Q: The target is a polymerase nucleotidyl transferase domain-containing protein from Actinomycetes.

Target sequence: MTTDPTTSEALRARIAERRDEIEVVLRRYGATNLRLFGSVARGTATHQSDIDLMVDLSPSADNELLRVAGLTEELGDLLGTGVDVVAPTLLRETVSATAMSDAISV

Starting minibinder: MKEEELEEFLEKMKKTARGEPILSLWDFKRELIEVGDYKILYELAKRVVKEVPPPSYRMQQVYNKLEREVEKQ

Backbone model:
Amino acid sequence: MTTDPTTSEALRARIAERRDEIEVVLRRYGATNLRLFGSVARGTATHQSDIDLMVDLSPSADNELLRVAGLTEELGDLLGTGVDVVAPTLLRETVSATAMSDAISV
Amino acid sequence: MKEEELEEFLEKMKKTARGEPILSLWDFKRELIEVGDYKILYELAKRVVKEVPPPSYRMQQVYNKLEREVEKQ
């Protein structure tokens, strides 16, 4: 479980490279304000780390958990690695505030 | 929901809480949306988050969504 700043940089570069494709997926699920957080944002990711992504979800009748699930699967396929998509409204306020303190816009 | 299905869900939730990447939130699609049996899933999720503190963000989202759906009823 060794941290590797190069791994975090590589994952951030992969996001930037595919950003237009990511945007198409985000729009499909009504998601905005894509942010990176967690180990990749902090520069402590390992090759086994998932990419932690945060989004805001527009109001919708669709189940928020399924929207997050779709984003997780499609963005994981796009990026070729595991992702976890998080919506702050699905977390307790104190937990989302902590995650947001590390978040960086991408 | 059958007892066998409940045990399968419990194990998936435990793995999700530990951060294992195996469980897709799509695995809950039928139970969360089509069947709508939020009370029993919520009770399972409560047990899991007590067992694995702190649970993964994925499991926290499941728990919080189930809590909200139960409160609507």

A: Every structure and outcome here reflects how a prediction model sees the interface, not a laboratory measurement.

Q: What does W26R do in the binder's second helix?

A: It ranks about the same, so the starting design stays. Tryptophan lies against target L66, A69 and G70 and hydrogen-bonds to E73. Arginine keeps only E73, now through a salt bridge, and binder I33 loses target L66. The charge pairing may offset the lost nonpolar contact.

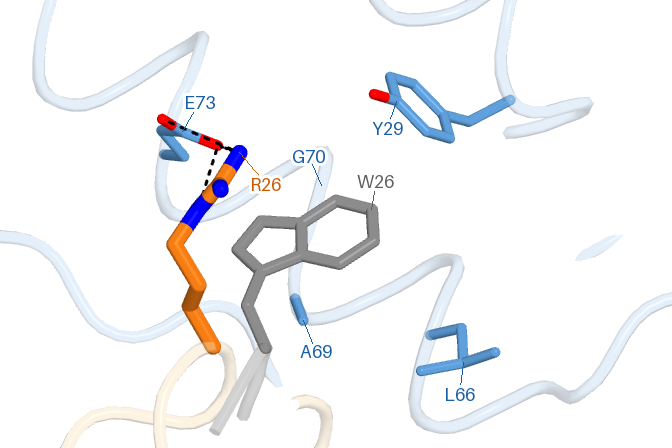
W26R near target Y29, L66, A69, G70 and E73, with the old side chain gray, the new one orange and target residues blue. These views use one predicted model apiece and draw its polar contacts as dashes; the discussion ignores those that don't recur across predictions.

Q: What about Y57V, in the fourth helix?

A: That design ranks worse. Tyrosine covers a hydrophobic patch of target F37, V86, L91 and V95. With valine, the binder cannot be placed reliably, perhaps because so short a side chain cannot span the patch.

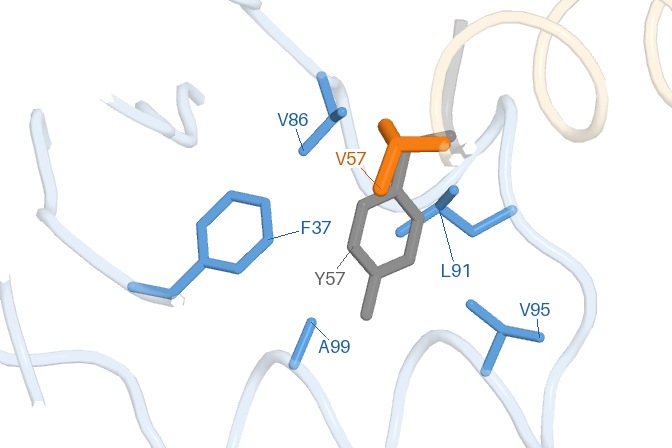
Y57V beside target F37, V86, L91, V95 and A99.

Q: How does L25A/K29V fare, in the second helix?

A: It is predicted to bind far more tightly and becomes the best design so far. Alanine gives up leucine's contacts with target L65, V68 and A69, while its backbone hydrogen-bonds to E73. Lysine touched only target L66, whereas valine meets L65, L66 and A69, a nonpolar surface that plausibly suits it better. Target E73 also gains a hydrogen bond from binder S24 and now bonds to W26 through that residue's backbone. This design alone cannot separate the two edits.

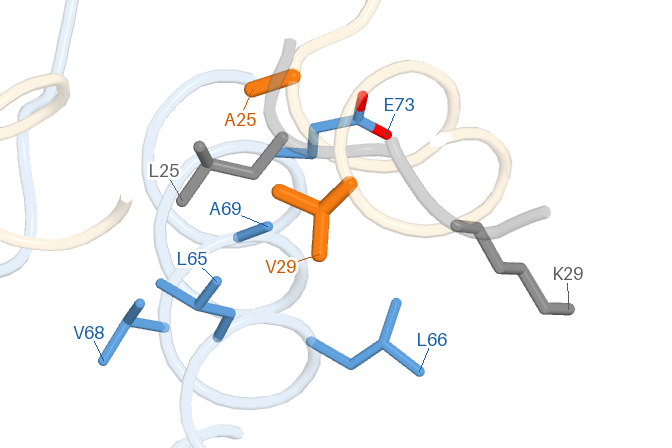
L25A/K29V with target L65, L66, V68, A69 and E73.

Q: With that pair carried forward, what comes of R68M in the fourth helix?

A: Predicted binding weakens. Arginine forms a salt bridge with target E64, while uncharged methionine finds no lasting partner, which suggests that the charge matters here.

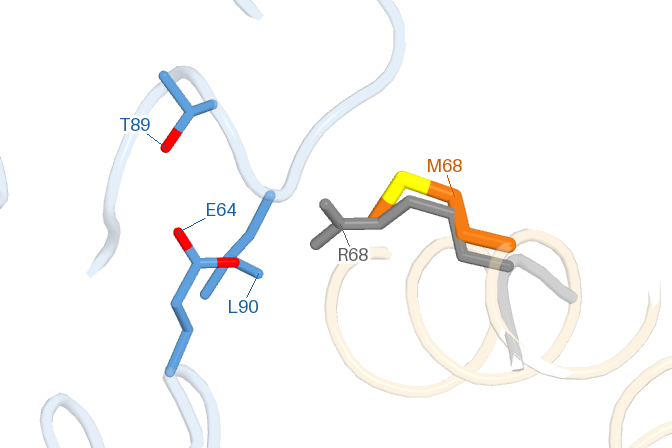
R68M near target E64, T89 and L90.

Q: And V48M, in the third helix?

A: It ranks far worse. Valine has no consistent contact with the target, and the methionine design yields no dependable arrangement of the complex, so contacts do not explain the drop. The larger side chain might disturb the binder's own fold.

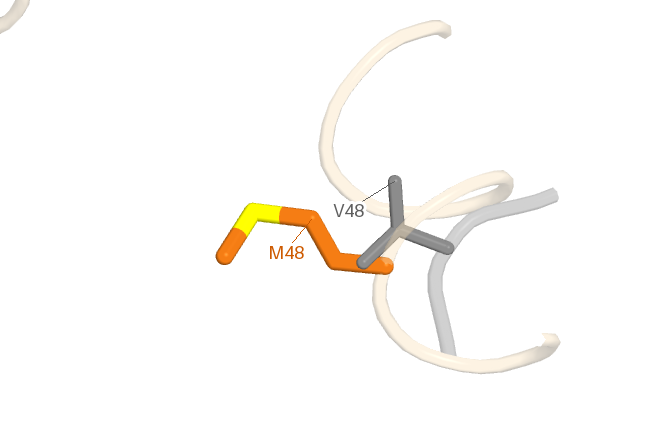
V48M, with the variant laid onto the earlier design's pose and no target residue close enough to draw.

Q: What happens with I33T/Y57I, in the second and fourth helices?

A: The pair is predicted to bind more weakly. At binder position 33, threonine keeps target N63 but loses L66. At 57, isoleucine retains target F37, V86 and L91, trading V95 for D84. Binder S24 also loses its hydrogen bond to target E73. Reduced hydrophobic coverage is a plausible cause, though neither edit can be blamed alone.

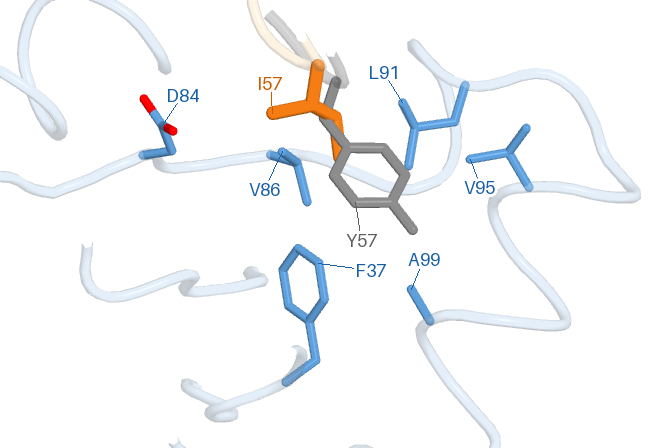
Y57I among target F37, D84, V86, L91, V95 and A99.

Q: How about S24E/Q61T?

A: This design ranks far worse. Binder S24, in a loop, hydrogen-bonds to target E73. Binder Q61, in the fourth helix, bonds to the backbone of target V85 and A87 and rests against V86 and L90. The edited binder's placement is too uncertain to give new contacts. Glutamate could repel E73, and threonine may be too short to reach that backbone; either or both could be responsible.

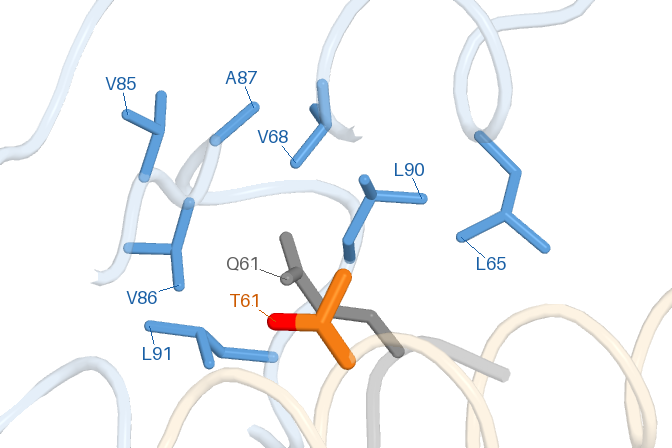
Q61T with target L65, V68, V85, V86, A87, L90 and L91.

Q: What does D27A do in the second helix?

A: The ranking hardly moves, and the edit is not kept. Aspartate only grazes target E73, and alanine makes no persistent contact. Binder W26 loses its backbone hydrogen bond to E73, apparently at little cost.

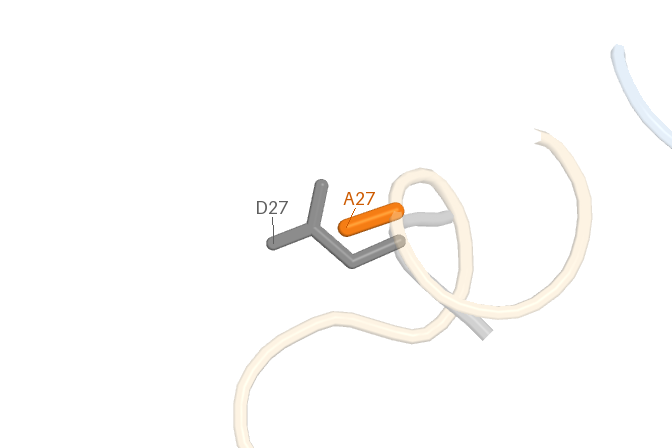
D27A, with no target residue near enough to draw.

Q: And N64Y, in the fourth helix?

A: It comes out about level, so asparagine stays. Its hydrogen bond to the backbone of target L90 gives way to tyrosine's packing against L90, L91 and R92, and binder Y57 picks up target A99. The added surface seems only to compensate for the lost bond.

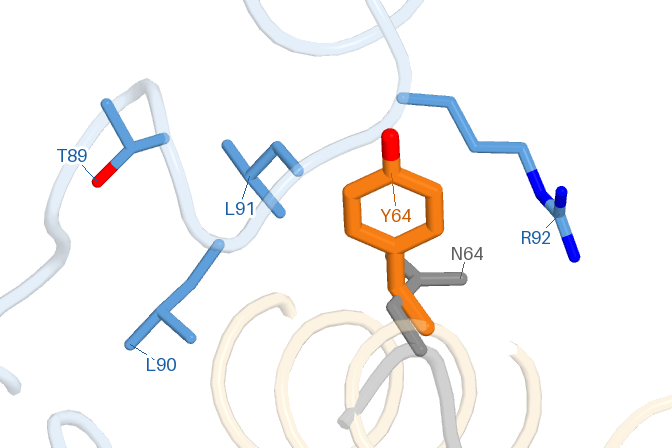
N64Y beside target T89, L90, L91 and R92.

Q: How does its neighbour respond to K65I?

A: The design ranks worse. Both side chains touch target L65 and L90, so the local contacts offer no explanation. Further off, binder W26 gains target Y29 and G70 but loses A69 and its backbone bond to E73. Isoleucine, branched close to the backbone, may alter how the binder sits.

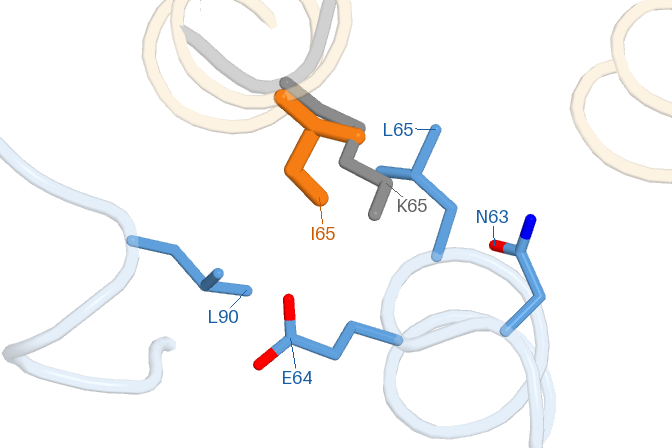
K65I near target N63, E64, L65 and L90.

Q: What does W26R do now that the binder has A25 and V29?

A: Predicted binding is essentially unchanged, and tryptophan is retained. Here it contacts target L66, A69 and E73, with a backbone bond to E73. Arginine instead lies against target A69 and G70, hydrogen-bonds to Y29 and pairs with E74. This mixed surface appears to accept either a ring or a long, positively charged side chain.

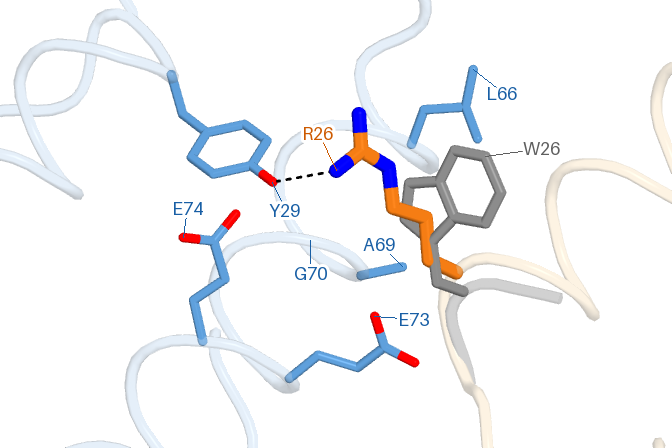
W26R with target Y29, L66, A69, G70, E73 and E74.

Q: What about A25L, which restores the starting residue?

A: It ranks better and is now the best design so far. Leucine keeps alanine's backbone hydrogen bond to target E73 and adds packing against A69, T72 and E73, probably filling space that alanine leaves open. The binder now differs from the start only by K29V, so that edit earns the credit for the earlier pair's gain.

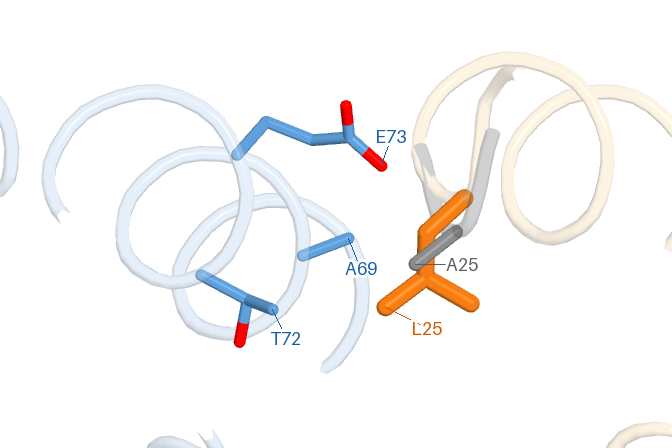
A25L against target A69, T72 and E73.

Q: Building on that, how does E67L do in the fourth helix?

A: It is predicted to bind far more weakly. Glutamate forms a salt bridge with target R92, and with leucine no trustworthy binding position emerges. Replacing a charged partner with a hydrophobic one probably suits that arginine poorly.

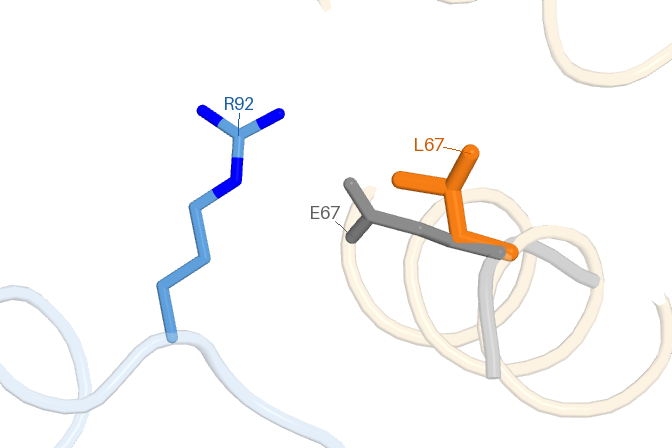
E67L beside target R92.

Q: And S24T, in the binder's loop?

A: That ranks far worse. Serine in this design only brushes target E73, as does threonine. Binder R58 gains a salt bridge with target D50 and loses its bond to the backbone of V83, while binder N64 gains target L91. These shifts do not clearly explain so large a drop, though the loop may tolerate the extra methyl group poorly.

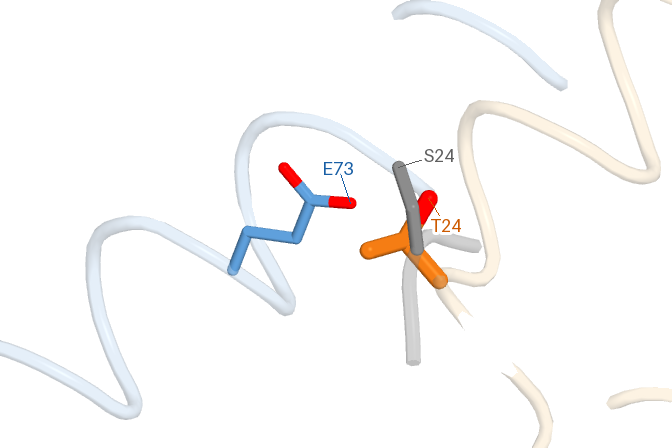
S24T near target E73.

Q: What is the effect of W26R/Y63F?

A: It roughly ties with the best design so far, and neither edit is kept. Tryptophan touches target Y29, L66, A69, G70 and E73. Arginine keeps G70, hydrogen-bonds to Y29, bonds through its backbone to E73 and forms salt bridges with E73 and E74. At binder position 63, in the fourth helix, either ring only skims target R92. Polar contacts again seem to stand in for packing.

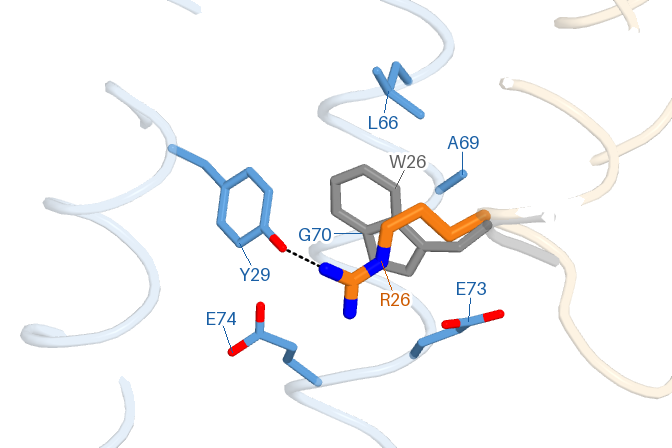
W26R among target Y29, L66, A69, G70, E73 and E74.

Q: How does K65Y fare?

A: It is predicted to bind more tightly and is carried forward. Lysine here forms a salt bridge with target E64 and touches L65 and L90. Tyrosine gives up E64 and L90, keeps L65, and both lies against and hydrogen-bonds to target N63. Binder I33 loses target L66. A ring with a polar tip may suit this partly polar site, offering reach and hydrogen bonding that isoleucine lacks.

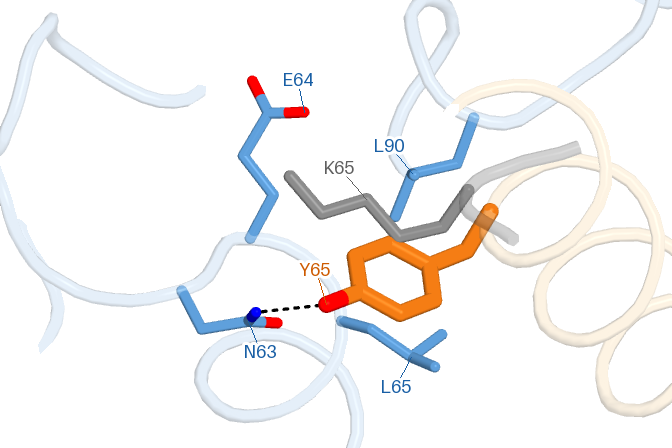
K65Y with target N63, E64, L65 and L90.

Q: Which design is best overall?

A: The one carrying K29V/K65Y, which ranks far better than the start and has a confidently predicted interface.

Its sequence: MKEEELEEFLEKMKKTARGEPILSLWDFVRELIEVGDYKILYELAKRVVKEVPPPSYRMQQVYNYLEREVEKQ

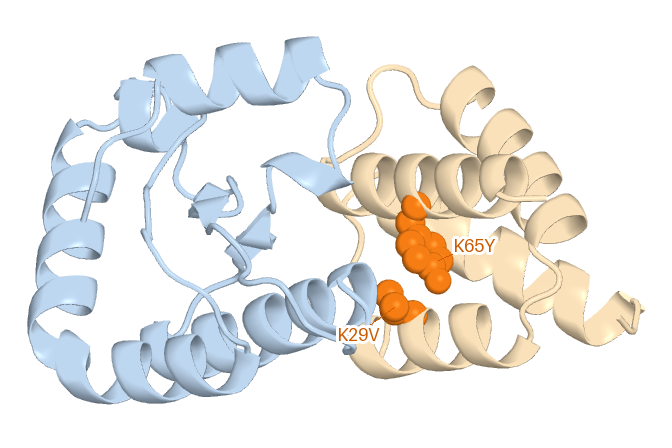
The whole final complex, with the target pale blue, the binder pale orange and the K29V/K65Y side chains as orange spheres.

Q: What does this target want from a binder?

A: The predictions favor nonpolar side chains on the binder's second helix: valine at 29 against target L65, L66 and A69, and leucine rather than alanine at 25 against target A69 and T72. Binder position 26 accepts tryptophan or arginine.

On the fourth helix, they favor tyrosine at 57 over target F37, V86 and L91, tyrosine at 65 beside target N63 and L65, and arginine at 68 to pair with target E64. Binder Q61 bonds to the target's backbone and binder R58 pairs with target D84, although no single edit tests either. Binder position 64 takes asparagine or tyrosine.

They disfavor valine at binder position 57, isoleucine at 65, and swapping the charges at 67 and 68 for hydrophobic side chains, even though E67's bridge to target R92 is not among the final contacts. They also argue against V48M and S24T, which show that a residue with little or no target contact is not necessarily free to change.